# Substitutions in a minibinder against a DUF6968 protein

The target was a DUF6968 domain-containing protein from Hyphomicrobiales.

Target sequence: MVIGTRILTIRSPDADISVPVRLCAPEYDDGHWICRYTIGWPGEPRDSFGAGVDALQALHLTMQKIGIDLYVCDAHKAGTQMWDKPGDGYGFPIPKNGRDLLIGMDKIFEG

Starting minibinder: GMTFEEALDKAIENPEDMLEAFENSGEGRNLEVMLSGMKSREQKRFVIKARIKYEKGLSEEIKEKLRKLEDKLQ

Here is the predicted structure of the unmutated complex.
Amino acid sequence: MVIGTRILTIRSPDADISVPVRLCAPEYDDGHWICRYTIGWPGEPRDSFGAGVDALQALHLTMQKIGIDLYVCDAHKAGTQMWDKPGDGYGFPIPKNGRDLLIGMDKIFEG
Amino acid sequence: GMTFEEALDKAIENPEDMLEAFENSGEGRNLEVMLSGMKSREQKRFVIKARIKYEKGLSEEIKEKLRKLEDKLQ
């Protein structure tokens, strides 16, 4: 079950493309918690998950995984991907191993 | 940076430094997020098993490398 959606934009020469980021409720599976998410990149959609020893860890780590995905993808590197404004980051939490990637408002709030 | 496959090869070769190996690959950083959240080898093995089971679009070659890494963490 999707519990949250954020719509990002990829700017293209012809039109802006909406990229939905959907986060699902953590679900218990065989002693662990799995939290699924999708990023609707055109032509290369991402369907992945985070895992945790309880639902809170699964949720937390999954939002951090989404943050990493958004910063390391080609659309970010090309400068065409945005949440609200170009260069303002995406508003997801970023783990320690991604702190060097932060831009804009994400640097101020450590997103 | 290196590819995820290259990062997996380095992690299999020296599992004690797998987090460092993953820092240099985008997909590796994605996996490292979960691994860093786990305190024991058993929990880290769970993360790798879950990746094989639940991650869509993995090639059989990548799945096989993940299985090798899991075995190294026993």

All structures and binding effects described here were predicted by computation, and none was measured.

## The contact faces of helices 3 and 4

M34Y, made in the starting binder, ranked worse. The methionine, on helix 3, had lain between the target's F49–A51 strand and its helical residue K65. The tyrosine mutant could not be docked reliably, so crowding by the rigid ring is only a guess.

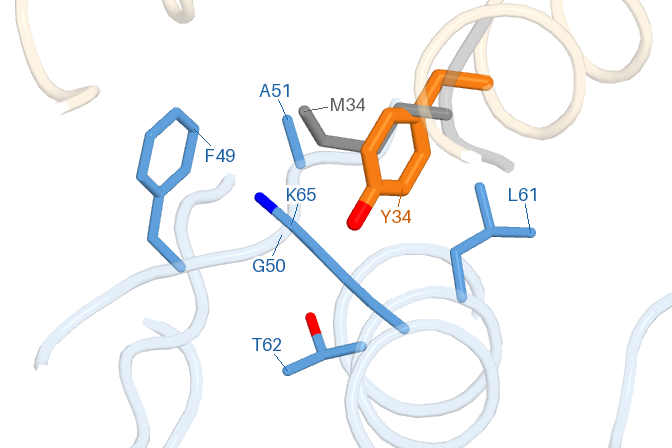
M34Y beside target F49, A51 and K65, with the old side chain in gray, the new one in orange and target residues in blue. Throughout, dashed lines are the polar contacts of just the one model drawn; the text follows the consensus of the predictions, so the two can differ.

F46S, on helix 4, reduced predicted binding. The phenylalanine had rested against target H32 and A51. No trustworthy complex emerged, but serine was probably too small to cover that surface.

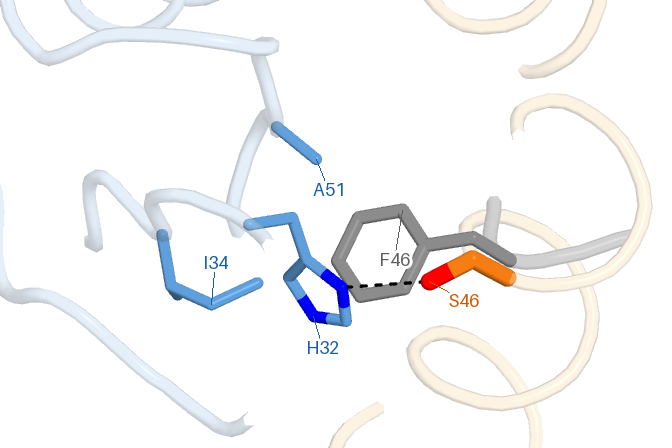
F46S with target H32, I34 and A51.

N30F+E32N left predicted binding essentially unchanged, and the starting design remained the current lead. Binder N30 had hydrogen-bonded to target R46, K65 and D69, whereas phenylalanine lay against K65, I68 and D69. The shorter side chain at binder position 32 lost its hydrogen bond to target N97, and binder R29 lost its salt bridge to target D100. New packing may have offset the polar losses.

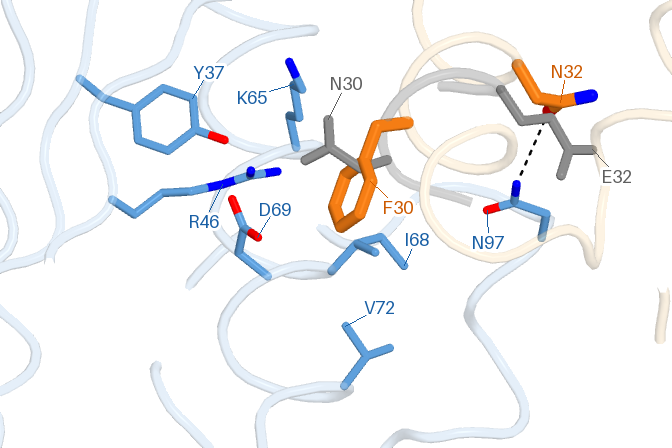
N30F+E32N near target R46, K65, I68, D69 and N97.

K53H was disfavored by the calculation. This helix 4 lysine had formed a salt bridge with target D29. Histidine, shorter and mostly neutral, would be a poor substitute, although the mutant's placement was too uncertain to confirm that.

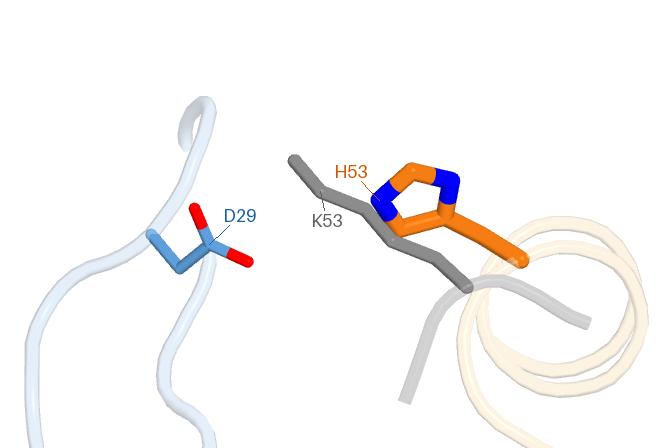
K53H and target D29.

The predicted effect of V33K+G37H was probably negative. On helix 3, the valine had touched target Q64, K65 and P95, and the glycine backbone had hydrogen-bonded to target Q57. Lysine could have been repelled by target K65, but without a dependable model neither substitution could be blamed.

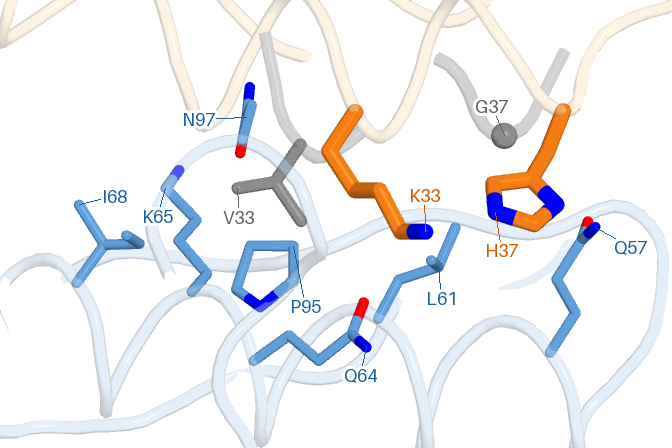
V33K+G37H with target Q57, Q64, K65 and P95.

M38I ranked far worse. The methionine, in the loop between helices 3 and 4, had only grazed target A51–V53, Q57 and L61, and the mutant gave no credible binding mode. Such light contacts did not explain the loss; a β-branched residue may have disturbed the loop itself.

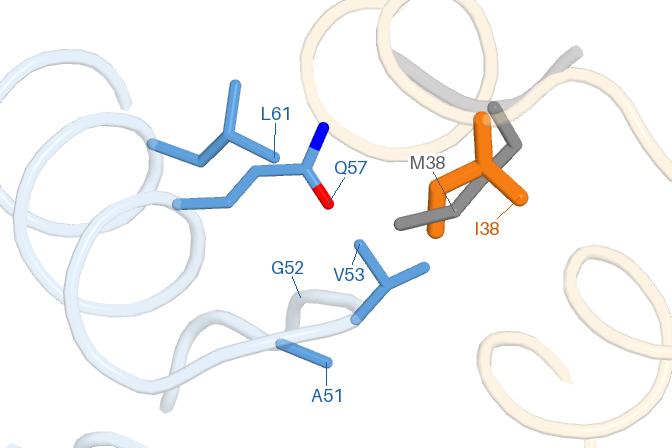
M38I near target A51, G52, V53, Q57 and L61.

F46W improved predicted binding and became the current lead. Tryptophan kept the packing against target H32 and A51, extended it to G52 and added a hydrogen bond to H32. Taken with the serine result, this suggested that the patch rewarded a broad aromatic surface, perhaps helped by a polar group. All subsequent mutants carried W46.

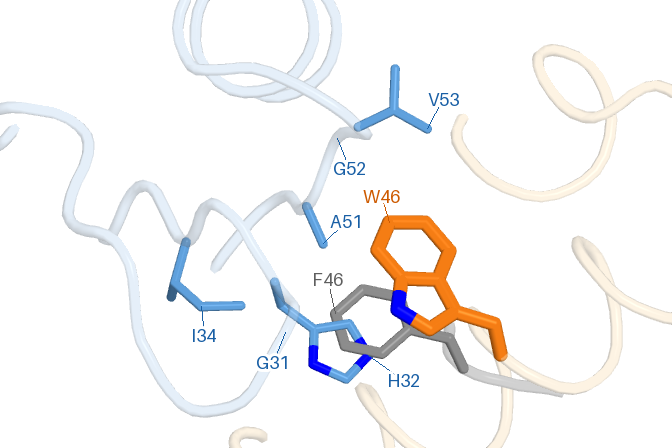
F46W with target H32, A51 and G52.

## Around target K65 and F49

N30V was strongly disfavored. In the current lead, binder N30 hydrogen-bonded to target Y37, K65 and D69; valine offered only packing against K65, I68 and D69. Phenylalanine had also given up hydrogen bonds without a net penalty in its double mutant, so valine may have buried too little surface to compensate, or its branching may have suited the helix poorly.

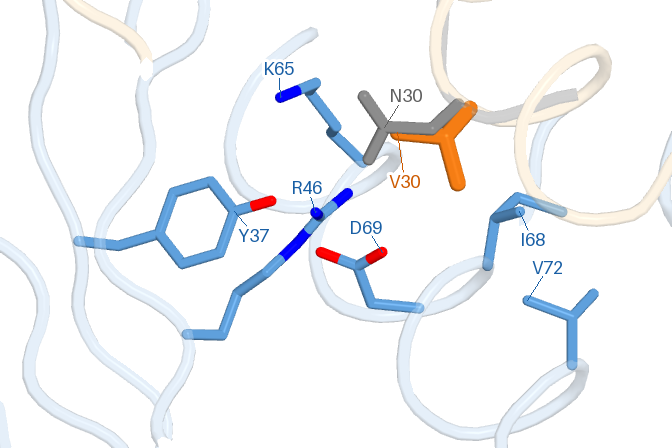
N30V among target Y37, K65, I68 and D69.

N30F+R51F ranked worse than the current lead. Binder position 30 again traded hydrogen bonds for packing. On helix 4, F51 kept the contact with target F49 and removed a positive charge near target R46 and K65, but binder E27 lost its salt bridge to that arginine. Both the partner substitution and the background differed from the earlier N30F mutant, so the cause stayed unresolved.

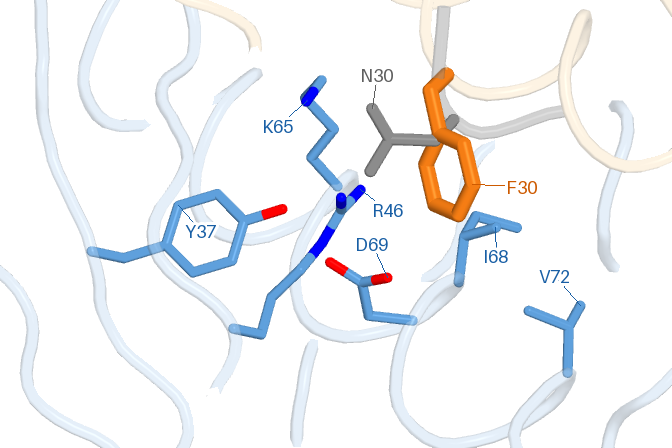
N30F with target Y37, R46, K65, I68 and D69.

Y54W+E55L greatly reduced predicted binding. At the end of helix 4, the tyrosine had hydrogen-bonded to target D29 and nestled against H32, I34 and F49, while the neighboring loop glutamate had hydrogen-bonded to target S48. The mutant could not be placed with confidence. Loss of the hydroxyl, loss of the carboxylate or the bulkier ring could each have contributed.

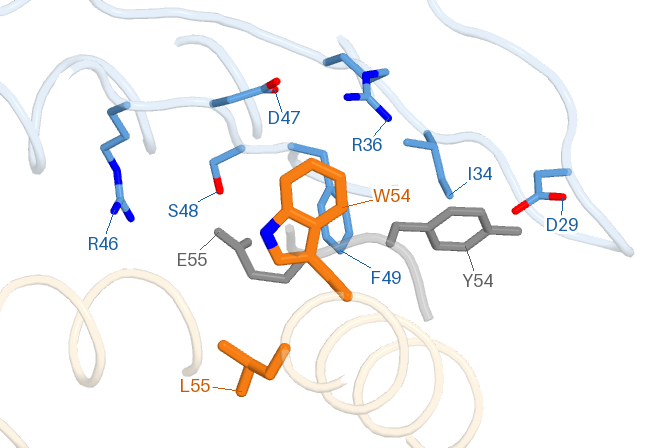
Y54W+E55L beside target D29, I34, S48 and F49.

V33M+K56R had a strongly negative predicted effect. Methionine kept the valine's contacts with target L61, Q64 and K65 and reached P95, and the loop arginine preserved the salt bridge to target D47. Nearby, however, binder N30 lost hydrogen bonds to target Y37 and K65, and binder M34 came away from target F49. The longer residue at 33 may have displaced its neighbors, though the pair did not isolate that effect.

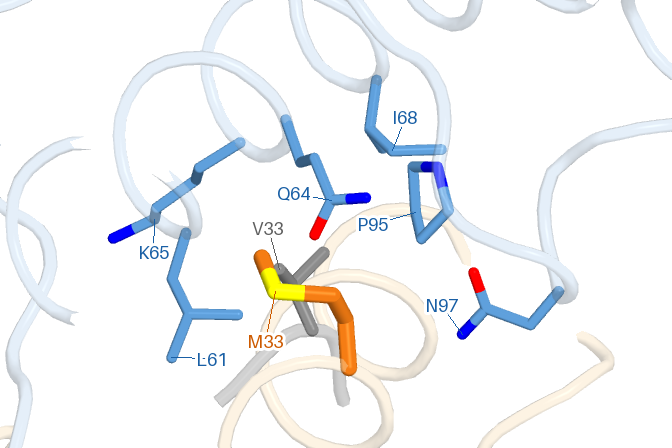
V33M with target L61, Q64, K65 and P95.

V33Q was disfavored. Glutamine made new hydrogen bonds to target Q64 and the L61 backbone, yet binder N30 again lost its bonds to target Y37 and K65. Every replacement tried at 33 was longer than valine, suggesting that a compact residue there let the adjacent polar network form.

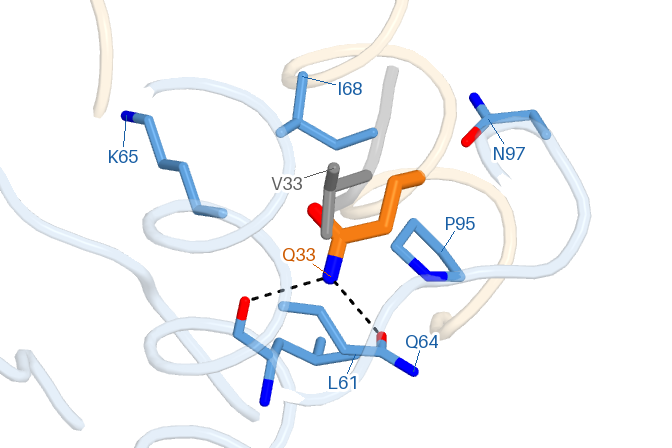
V33Q beside target L61, Q64, K65 and P95.

G37E+R51E was favored by the calculation, and both substitutions joined W46 in the current lead. Binder G37 had by then only brushed target Q57, whereas glutamate leaned against target L61. Binder E51 hardly touched target F49, but it replaced an arginine that had sat close to the positive target residues R46 and K65. Relief of repulsion was plausible, although R51F had also removed that charge in a mutant that ranked worse, and the new packing at 37 may have mattered as much.

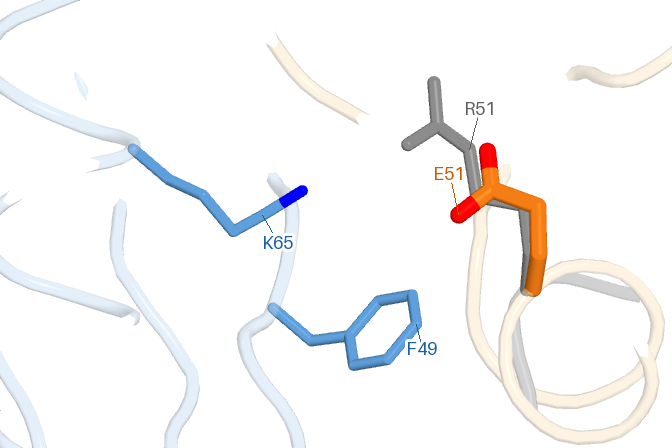
R51E with target F49 and K65.

## Along the target strand from D47 to A51

E55N ranked far below the current lead. The binder's glutamate had hydrogen-bonded to target S48 and contacted F49; the shorter, neutral asparagine scarcely reached the strand. Binder N30 also lost hydrogen bonds to target R46 and K65. A new salt bridge from binder E51 to target K65 apparently could not make up the difference.

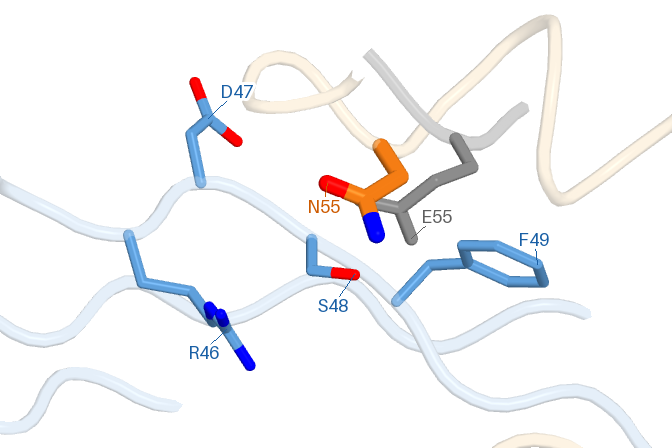
E55N near target D47, S48 and F49.

With A50R, predicted binding was sharply reduced. This helix 4 alanine had fitted against target H32 and F49. Arginine gained salt bridges to target D29 and D30 but gave up the H32 contact, and over on helix 3, binder N30 lost hydrogen bonds to target R46 and K65. A long side chain at this close approach may have shifted the seating of the whole binder.

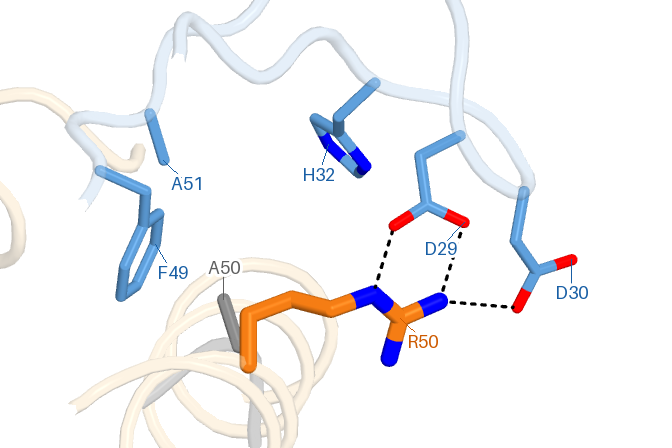
A50R among target D29, D30, H32 and F49.

E32N+M34E greatly improved predicted binding and became the current lead. Glutamate at binder position 34 gave up methionine's packing along the target strand, but hydrogen-bonded to the backbone of target A51 and formed a salt bridge with target K65. Binder N32 lost the hydrogen bond to target N97, as it had in the earlier neutral pair. The contacts pointed to E34, whose carboxylate suited a site between a strand backbone and a lysine, but neither substitution was tested alone.

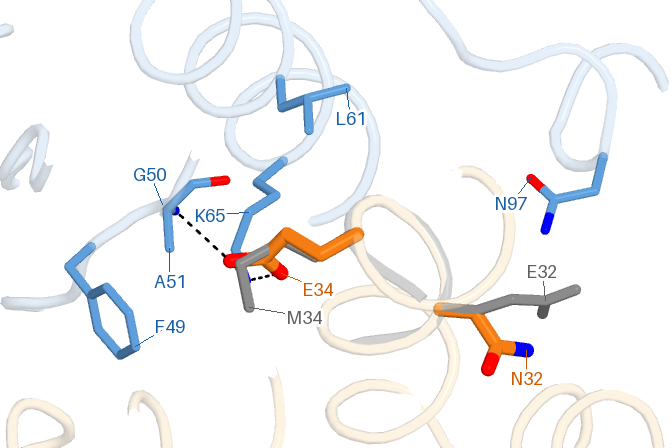
E32N+M34E with target F49, A51, K65 and N97.

## The whole interface

The best design overall carried E32N+M34E+G37E+F46W+R51E. It ranked far better than the starting binder, and its interface was predicted with confidence.

Final sequence: GMTFEEALDKAIENPEDMLEAFENSGEGRNLNVELSEMKSREQKRWVIKAEIKYEKGLSEEIKEKLRKLEDKLQ

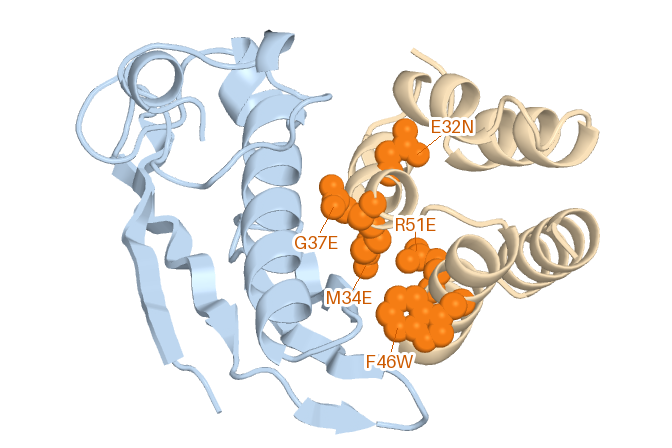
The final complex, with the target in pale blue, the binder in pale orange and side chains that differ from the start as orange spheres.

On binder helix 3, the predictions favored polar partners for target K65: asparagine at 30, which also bonded to target Y37 and D69, and glutamate at 34, with a compact valine at 33. They also favored glutamates at 37, against target L61, and at 51 on helix 4, near the target's positive patch. The evidence for all of these glutamates came from paired substitutions.

Elsewhere on helix 4 and the following loop, the preferred binder had tryptophan at 46 over target H32 and A51, a small alanine at 50, lysine at 53 facing target D29 and D30, tyrosine at 54 spanning target D29 and F49, and glutamate at 55 reaching target S48.

The calculations argued against longer side chains at binder positions 33 and 50, tyrosine at 34, β-branched replacements for N30 or M38, and shorter residues at 46, 53 or 55. A new hydrogen bond or salt bridge was not sufficient in itself: several mutants gained one while weakening the network around binder N30, and their predicted binding fell.